# Mutating an antibody Fv against ribonuclease P protein

The target is the protein component of ribonuclease P from Actinomycetota.

Target sequence: MLPARSRMTDAADFRSAMRQGSRSGRATVVVYVVQTGDAESMAGFAVSKAVGGAVMRNRVKRRLRAIMAALLPTLPHGTAVVIRALPRSAEVDFARLRADVTDAVDTARRKAALA

Starting heavy (HC) and light (LC) chains, each numbered sequentially: VH: QVQLQESGPGLVAPSQSLSITCTVSGFSLTSKAVNWVRQPPGKGLEWLGMIKYAGSTTYNSALKSRLSISKDNSKSQVFLKMNSLHTDDTARYYCARNKWNSMAYWGQGTTVTVSS VL: DIVLTQSPASLSASVGETVTITCRASGNIYNRLAWYQQKQGKSPQLLVYYTDILADGVPSRFSGSGSGTQYSLKINSLQPDDFGSYYCQHYLTPRTFGGGTKLEIK

Predicted structure:
Amino acid sequence: MLPARSRMTDAADFRSAMRQGSRSGRATVVVYVVQTGDAESMAGFAVSKAVGGAVMRNRVKRRLRAIMAALLPTLPHGTAVVIRALPRSAEVDFARLRADVTDAVDTARRKAALA
Amino acid sequence: QVQLQESGPGLVAPSQSLSITCTVSGFSLTSKAVNWVRQPPGKGLEWLGMIKYAGSTTYNSALKSRLSISKDNSKSQVFLKMNSLHTDDTARYYCARNKWNSMAYWGQGTTVTVSS
Amino acid sequence: DIVLTQSPASLSASVGETVTITCRASGNIYNRLAWYQQKQGKSPQLLVYYTDILADGVPSRFSGSGSGTQYSLKINSLQPDDFGSYYCQHYLTPRTFGGGTKLEIK
């Protein structure tokens, strides 16, 4: 489970990450990664109505939180990650979603480090 | 709620050293960087330096030889020391906390007068 | 070190007018540019960071723009509360402020 202190909840933080973050897309997600200069890493999840109804959106969000609970501790300090779910995220199994997220985060993270 | 409060000596003689303490609350010094900024009377803002969450520091290039920034994480205090004071060092001194590399939270500042 | 040149140094305007303040950097700062407002007798407050992202609670009549070495802050429809001083700052290492712009009521 992703700890509360690692969950991005402020709309401003989402805007900041999406504006200044390094972007990487896969079939099921678009990921934005930024080094914030703060110590805590955090993850935010944007799951719009394009993904499905409320039950489906909550399911996708829960799966993304579980993936990031495992992945976030492996990233450098001060890494902020926003994951925007695409419609296909509701159609794939957990293993496929995890692979897309892991791969997109790794790609975007390397871009953020070079910038 | 994030708060920062500066405490300094008020009046200091030239050639002596300045010590100012920034006491913080509402966040941990192991989480965020803290900056020092000064403003001489009627003049603009001047960045002095910063201590990062892990303890590394960066300084204003022109003042680097006279400045030292340190902190005590357990006491929630950040310290500014400036040696070899001149009357031109008379200013209001602020501490300010970063959020995403920008100084989002400021103390009220403390005035230091350098005079004989 | 990067030098920020702010202009104008002072500006008089009436409530309801639109004003623009500029900040020129001596080298590329890659959009790492913030704007601060300081009302007389008060601490500075963050208005804009990363060129154009408004800080929490800042009215939408403030806007930032720019890239490379050229940046600006625009204040649409000035309000009485907007008078004071404005500073740009880049946050590369070491950080520097611009010289400031004093915005006065006409």
């Amino acid at each position: 489970m992703l700890p509360a202190r690692s969950r991005m909840t402020d709309a401003a933080d989402f805007r900041s990450a999406m504006r200044q973050g390094s972007r990487s897309g896969r079939a099921t997600v678009v990921v934005y990664v930024v080094q914030t200069g703060d110590a805590e890493s955090m993850a935010g999840f944007a799951v719009s109505k394009a993904v499905g109804g409320a039950v489906m959106r909550n399911r996708v969000k829960r799966r993304l939180r579980a993936i990031m609970a495992a992945l976030l501790p492996t990233l450098p300090h001060g890494t902020a990650v926003v994951i925007r779910a695409l419609p296909r995220s509701a159609e794939v199994d957990f293993a496929r979603l995890r692979a897309d997220v892991t791969d997109a985060v790794d790609t975007a993270r390397r871009k953020a480090a070079l910038a | 709620q994030v708060q920062l409060q500066e405490s300094g000596p008020g009046l200091v003689a030239p050639s002596q050293s300045l010590s100012i303490t920034c006491t913080v609350s509402g966040f941990s010094l192991t989480s965020k960087a803290v900056n020092w900024v000064r403003q001489p009377p009627g003049k603009g803002l001047e960045w002095l330096g910063m201590i990062k969450y892990a303890g590394s520091t960066t300084y204003n290039s022109a003042l680097k030889s006279r400045l030292s920034i340190s902190k005590d994480n357990s006491k929630s205090q950040v310290f500014l020391k400036m040696n070899s004071l001149h009357t031109d060092d008379t200013a209001r001194y602020y501490c300010a906390r970063n959020k995403w590399n920008s100084m989002a939270y400021w103390g009220q500042g403390t005035t230091v007068t350098v005079s004989s | 070190d990067i030098v920020l040149t702010q202009s104008p140094a002072s500006l008089s305007a009436s409530v309801g007018e639109t004003v623009t303040i500029t900040c020129r950097a001596s080298g590329n700062i890659y959009n790492r540019l913030a704007w601060y407002q300081q009302k007389q007798g008060k601490s500075p407050q963050l208005l804009v960071y990363y060129t154009d992202i408004l800080a929490d609670g800042v009215p939408s009549r403030f806007s930032g723009s720019g890239s490379g070495t050229q940046y600006s802050l625009k204040i649409n429809s000035l309000q009485p509360d907007d008078f004071g001083s404005y500073y740009c700052q880049h946050y590369l290492t070491p950080r520097t402020f611009g010289g400031g712009t004093k915005l006065e009521i006409k």

All structures and outcomes here come from computation, not laboratory measurement.

## HC p.Tyr53Lys and LC p.Tyr50Arg

In what direction, if any, do these mutations move predicted binding relative to the template, the best design so far?

Result: Sharply downward. In the template, HC Tyr53 rests against target Gly37, Asp38 and Ala39, and LC Tyr50 against target Arg19 and Gln20. The candidate has no reliable binding pose. Flexible, charged side chains may be poor substitutes for these flat rings, especially an arginine beside target Arg19.

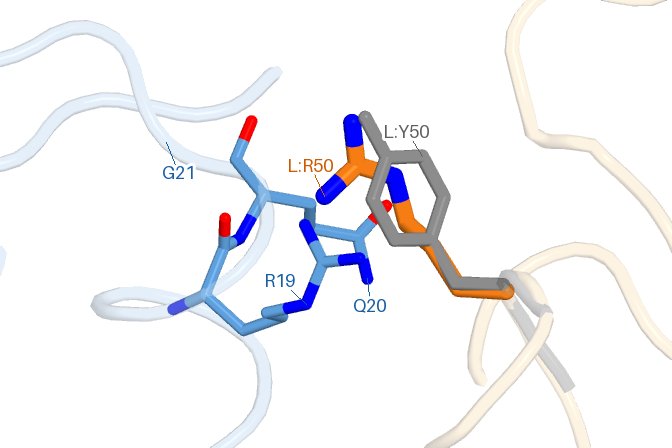
LC p.Tyr50Arg overlaid on the template's pose near target Arg19 and Gln20, with the old side chain gray, the new one orange and target residues blue. Here and below, any dashes link polar atoms that lie close in one sampled model; a bond that most other predictions lack is treated as absent in the text.

## HC p.Trp100Tyr/p.Asn101Phe

What is this pair's predicted effect on binding?

Result: Negative, strongly. HC Trp100, in CDR-H3, lies against target Met8, Asp13, Ser16, Ala17, Val34, Thr36 and Ala80, while HC Asn101 hydrogen-bonds to the target Thr36 backbone. The candidate cannot be placed with confidence. Tyrosine may underfill the tryptophan's site, and phenylalanine cannot form side-chain hydrogen bonds as asparagine does.

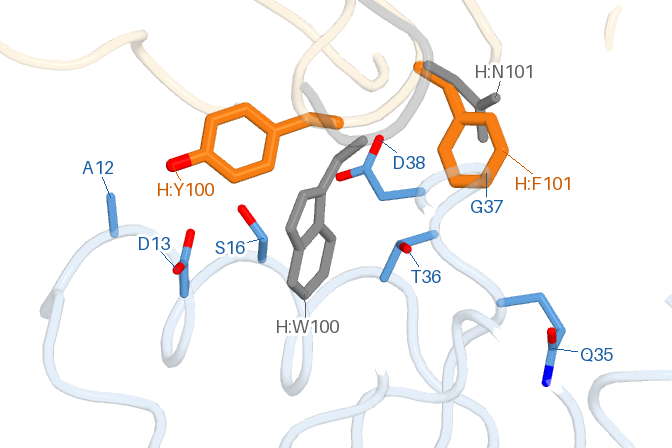
HC p.Trp100Tyr/p.Asn101Phe overlaid on the template's pose near target Asp13, Ser16 and Thr36.

## HC p.Trp100His/p.Asn101Ser

Would these mutations be worth keeping for binding?

Result: No, predicted binding declines steeply. No dependable pose emerges. Both replacements can hydrogen-bond, but both are smaller, suggesting that polarity alone cannot replace the tryptophan's broad surface and the asparagine's reach.

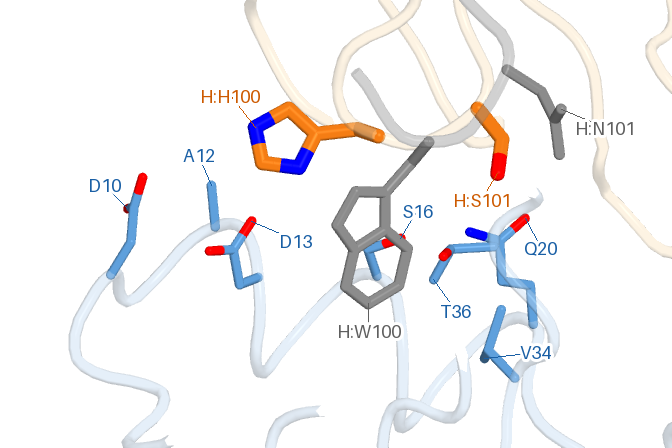
HC p.Trp100His/p.Asn101Ser near target Asp13, Val34 and Thr36.

## HC p.Asn98Arg and LC p.Tyr49Leu

Which way, if any, does predicted binding move here?

Result: Far downward. HC Asn98 only grazes target Asp38, whereas the framework residue LC Tyr49 touches and hydrogen-bonds to target Ser16. The candidate's placement is uncertain. Leucine lacks the hydroxyl, and arginine may crowd CDR-H3 despite its attraction to aspartate.

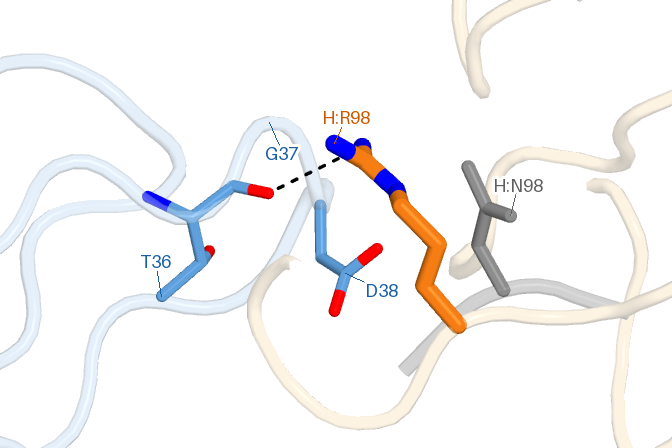
HC p.Asn98Arg near target Thr36, Gly37 and Asp38.

## HC p.Tyr53Met and LC p.Ile53Leu

What effect on binding is expected from this pair?

Result: A large negative one. HC Tyr53 covers the target's Gly37–Ala39 loop, and LC Ile53 meets helical target residues Ser16 and Arg19. Both replacements are hydrophobic, yet no trustworthy pose results. Losing the ring is the bigger chemical change, though this candidate cannot separate the two.

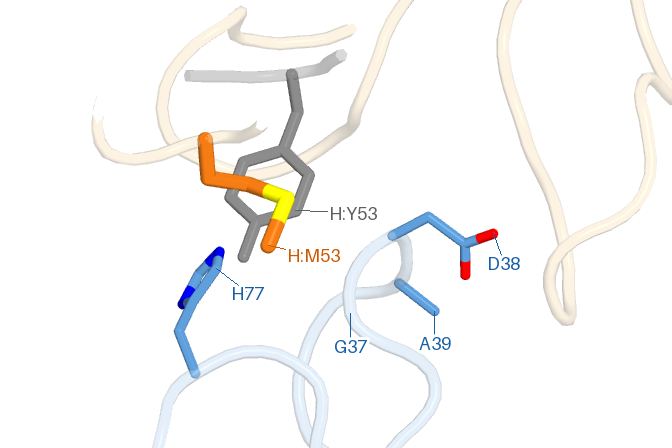
HC p.Tyr53Met near target Gly37, Asp38 and Ala39.

## HC p.Asn101Tyr and LC p.Tyr50Phe

If adopted, would these mutations help binding?

Result: No, modelled binding falls heavily. The candidate has no convincing pose. Tyrosine may be too bulky where HC Asn101 meets the target Thr36 backbone. LC Phe50 retains the ring that faces target Arg19 and Gln20, but loses its hydroxyl.

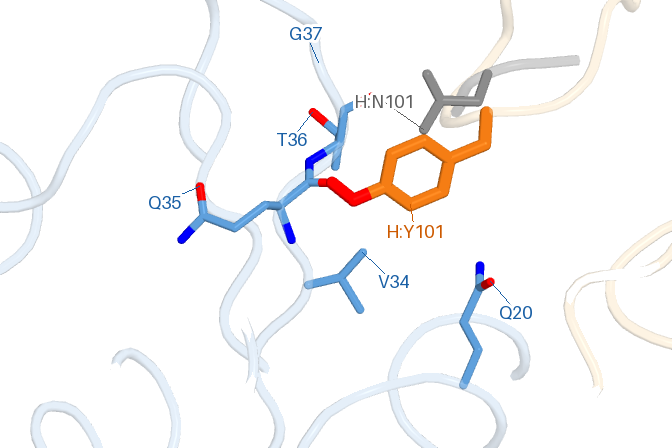
HC p.Asn101Tyr near target Gln35, Thr36 and Gly37.

## HC p.Ser31Met and LC p.Tyr50Thr/p.Ile53Thr

In what direction does this combination take predicted binding?

Result: Downward. HC Met31 keeps the backbone hydrogen bond to target Ala39 and adds packing there and on Glu40. LC Thr50 retains the tyrosine's partners and hydrogen-bonds to target Ser16 and Gln20, but LC Thr53 leaves target Ser16 and Arg19 for Ala12. Elsewhere, HC Lys99 loses its salt bridge to target Asp13, and HC Tyr53 trades target Gly37 for His77. The new contacts apparently fail to offset those lost.

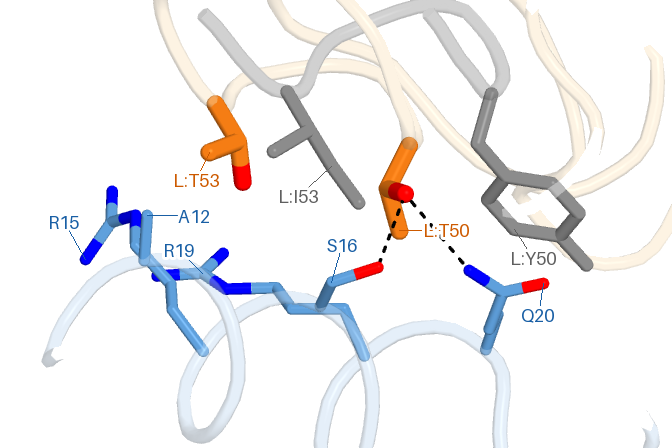
LC p.Tyr50Thr/p.Ile53Thr near target Ala12, Ser16, Arg19 and Gln20.

## HC p.Tyr53Arg and LC p.Asp52Pro

How do these mutations affect predicted binding?

Result: Negatively, by a wide margin. The pose becomes unreliable. Proline removes the charge through which LC Asp52 pairs with target Arg19 and may distort CDR-L2. HC Arg53 could in principle pair with target Asp38, but sacrifices the ring covering that loop.

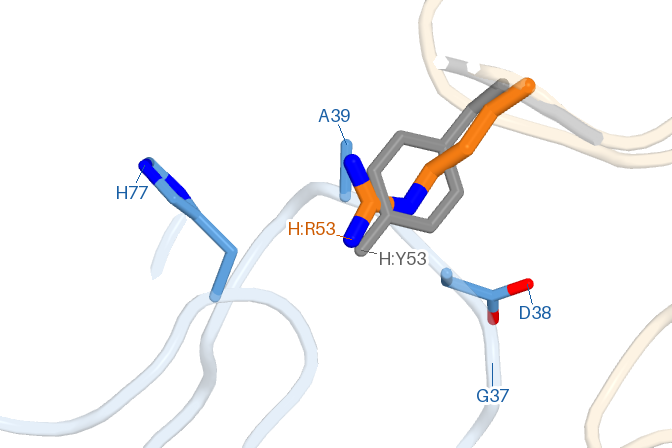
HC p.Tyr53Arg near target Gly37, Asp38 and Ala39.

## LC p.Ile53Leu/p.Thr93Ser

Is this pair worth keeping for binding purposes?

Result: Yes, predicted binding improves, and the candidate becomes the template. LC Leu53 touches target Ser16 and Arg19 just as isoleucine does, and LC position 93 has no stable target contact either way. Leucine may fit the helix better, but the contacts do not explain the gain. Its acceptance here points to HC Met53 as the likelier problem in the earlier pairing.

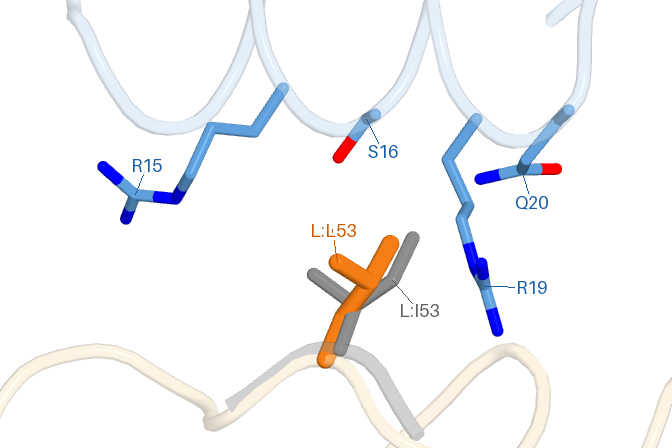
LC p.Ile53Leu near target Ser16 and Arg19.

## HC p.Lys32Tyr/p.Ser102Thr and LC p.Ile29Val

Where, if anywhere, do these mutations move predicted binding?

Result: Upward, and all three enter the template. HC Tyr32 still lies against target Asp38, although the lysine's salt bridge is gone. HC Thr102 and LC Val29, like their predecessors, make no lasting target contact. HC Trp100 gains a hydrogen bond to target Asp13 and packing on Gln20, so the mutations may seat it better, though none can be credited alone.

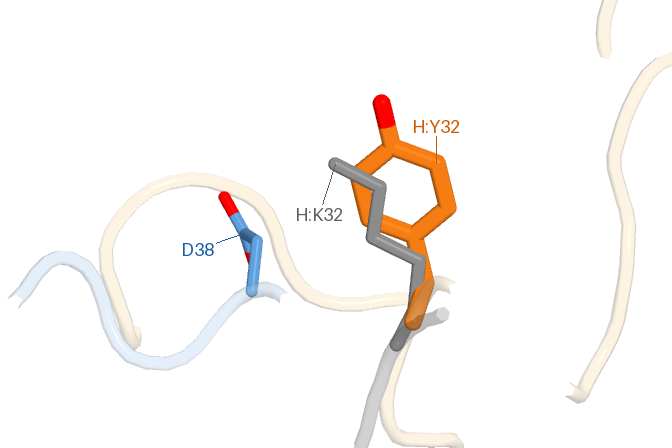
HC p.Lys32Tyr beside target Asp38.

## HC p.Asn98Asp and LC p.Tyr30Asn/p.Asn31Asp

What is this combination's predicted effect on binding?

Result: Neutral, so the template stays. HC Asp98 brings a like charge near target Asp38, with no evident net cost. LC position 30 remains without steady contact, and LC position 31 loses only a glancing touch on target Arg19. These positions appear peripheral.

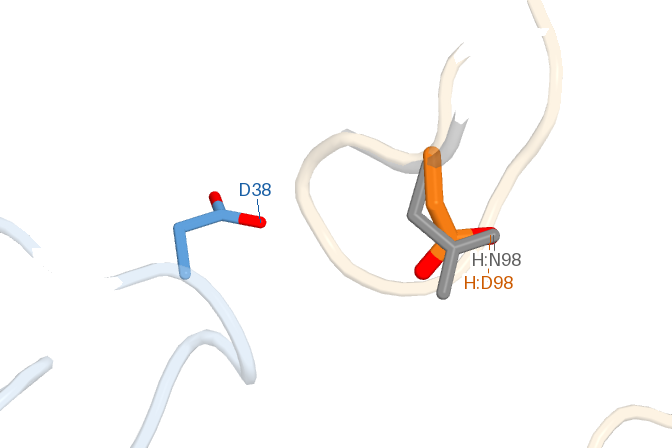
HC p.Asn98Asp beside target Asp38.

## HC p.Tyr53Ile/p.Trp100Tyr

Would adopting these mutations benefit binding?

Result: No, predicted binding drops greatly. No credible pose remains. Branched isoleucine may cover the target's Gly37–Ala39 loop poorly, while tyrosine lacks the indole with which HC Trp100 spans target Ala17, Val34 and Ala80.

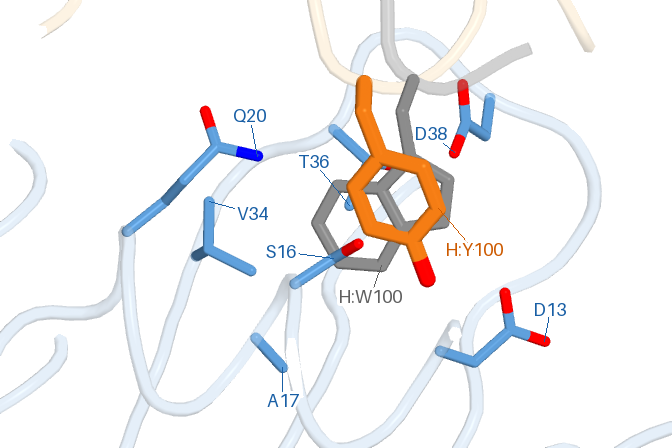
HC p.Trp100Tyr near target Asp13, Ala17 and Val34.

## HC p.Tyr53Trp/p.Trp100Thr

In what direction does this pair shift predicted binding?

Result: Steeply downward. The candidate cannot be positioned reliably. Threonine probably leaves most of the HC Trp100 site empty, and a larger ring at HC position 53, facing the target's Gly37–Ala39 loop, does not compensate.

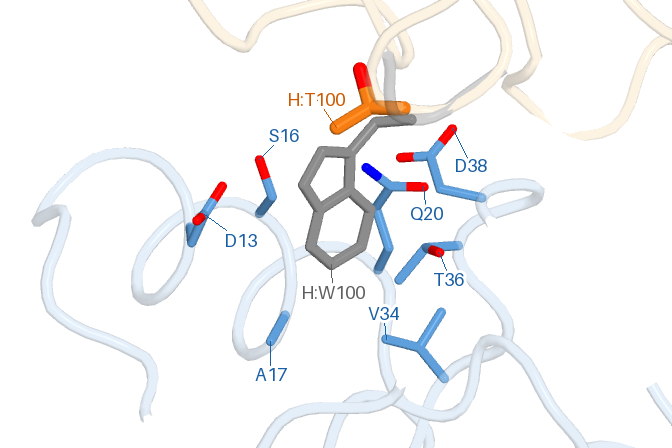
HC p.Trp100Thr overlaid on the template's pose near target Asp13, Ala17 and Val34.

## HC p.Asn98Asp and LC p.Leu53Thr

What is the modelled effect on binding?

Result: Negative. LC Thr53 only brushes target Ser16 and Arg19, where leucine sits snugly, and HC Trp100 loses its target Asp13 hydrogen bond and Gln20 contact. HC Asp98, like asparagine, scarcely reaches target Asp38. Since it also appears in the neutral candidate, the shorter, more polar threonine is the likelier cause.

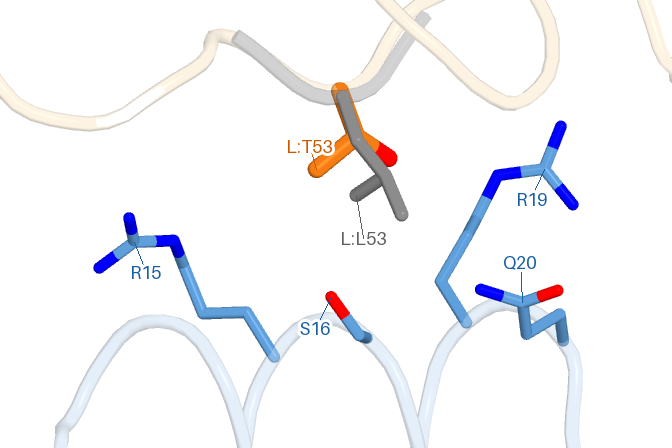
LC p.Leu53Thr near target Ser16 and Arg19.

## LC p.Asp52Gly/p.Leu53Phe

Do these mutations merit keeping for binding?

Result: No, predicted binding declines. LC Gly52 forfeits the salt bridge to target Arg19, and LC Phe53 touches Arg19 but no longer Ser16. HC Trp100 picks up target Met8 while losing its Asp13 hydrogen bond and Gln20 contact. The helix seems to prefer an acid paired with an aliphatic neighbor.

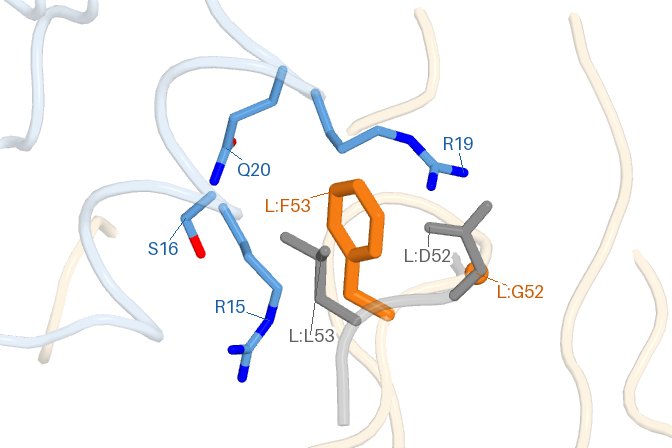
LC p.Asp52Gly/p.Leu53Phe near target Ser16 and Arg19.

## HC p.Tyr32Asn/p.Asn101His

Which way does this pair move predicted binding?

Result: Downward. HC Asn32 exchanges the ring's packing on target Asp38 for a hydrogen bond. HC His101 touches target Thr36 and bonds to the Gln35 and Thr36 backbone, but the main-chain-to-main-chain bond with Thr36 disappears. That bond and the ring may matter more than their replacements.

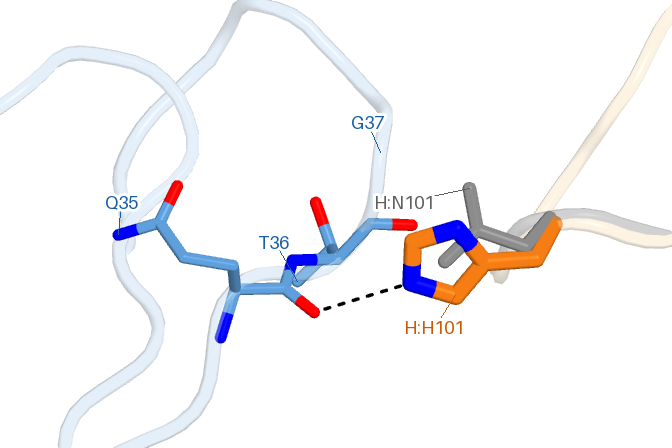
HC p.Asn101His near target Gln35 and Thr36.

## HC p.Trp100Lys and LC p.Tyr50Asn

What effect are these mutations predicted to have on binding?

Result: A severely negative one. The pose is again uncertain. Lysine might reach target Asp13, but likely suits the nonpolar Ala17, Val34 and Ala80 poorly. LC Asn50 also gives up the ring against target Arg19 and Gln20.

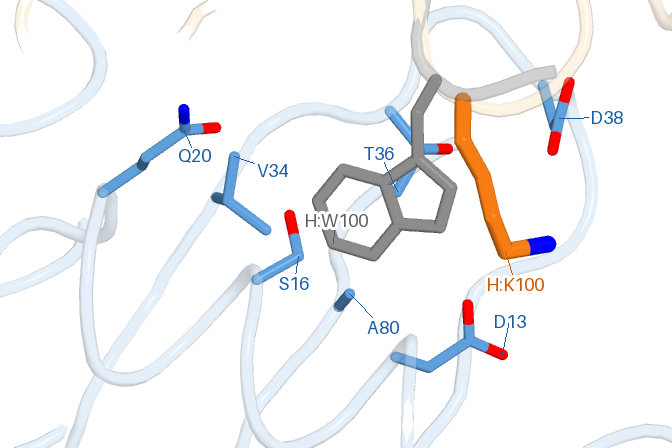
HC p.Trp100Lys near target Asp13, Val34 and Ala80.

## What this target wants

The best design carries HC p.Lys32Tyr/p.Ser102Thr and LC p.Ile29Val/p.Ile53Leu/p.Thr93Ser. It is predicted to bind far better than the starting antibody, with a confidently modelled interface.

Final sequences: VH: QVQLQESGPGLVAPSQSLSITCTVSGFSLTSYAVNWVRQPPGKGLEWLGMIKYAGSTTYNSALKSRLSISKDNSKSQVFLKMNSLHTDDTARYYCARNKWNTMAYWGQGTTVTVSS VL: DIVLTQSPASLSASVGETVTITCRASGNVYNRLAWYQQKQGKSPQLLVYYTDLLADGVPSRFSGSGSGTQYSLKINSLQPDDFGSYYCQHYLSPRTFGGGTKLEIK

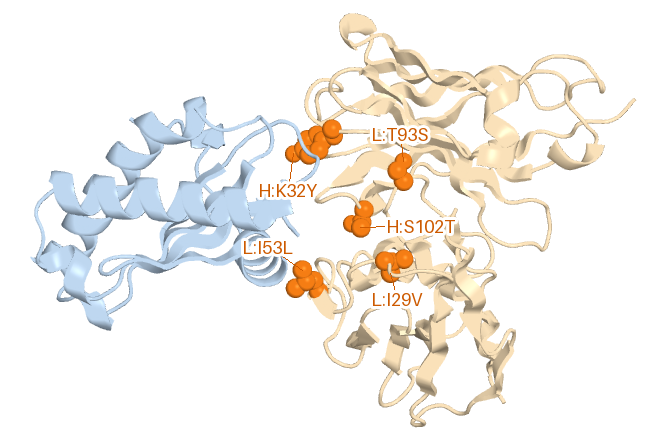
The final complex, with the target pale blue, the binder pale orange and side chains that differ from the start as orange spheres.

The predictions favor a large indole at HC Trp100, bridging the target's helix and strand residues and hydrogen-bonding to Asp13. Beside it, they favor a positive HC Lys99 for target Asp13 and a compact, polar HC Asn101 for the Thr36 backbone. The target's Gly37–Ala39 loop suits tyrosines at HC positions 32 and 53, with the HC Ser31 backbone bonding to Ala39.

Along the target helix, the favored arrangement is the LC Tyr49 hydroxyl at Ser16, the LC Tyr50 ring on Arg19 and Gln20, acidic LC Asp52 opposite Arg19, and aliphatic LC Leu53 across Ser16 and Arg19.

The predictions argue most strongly against replacing HC Trp100 or HC Tyr53, since every such candidate loses a reliable pose. They also discourage threonine at LC position 53, removing the LC Asp52 charge, and trading snug packing for extra hydrogen bonds. Because every candidate combines mutations, these preferences for individual positions remain inferences.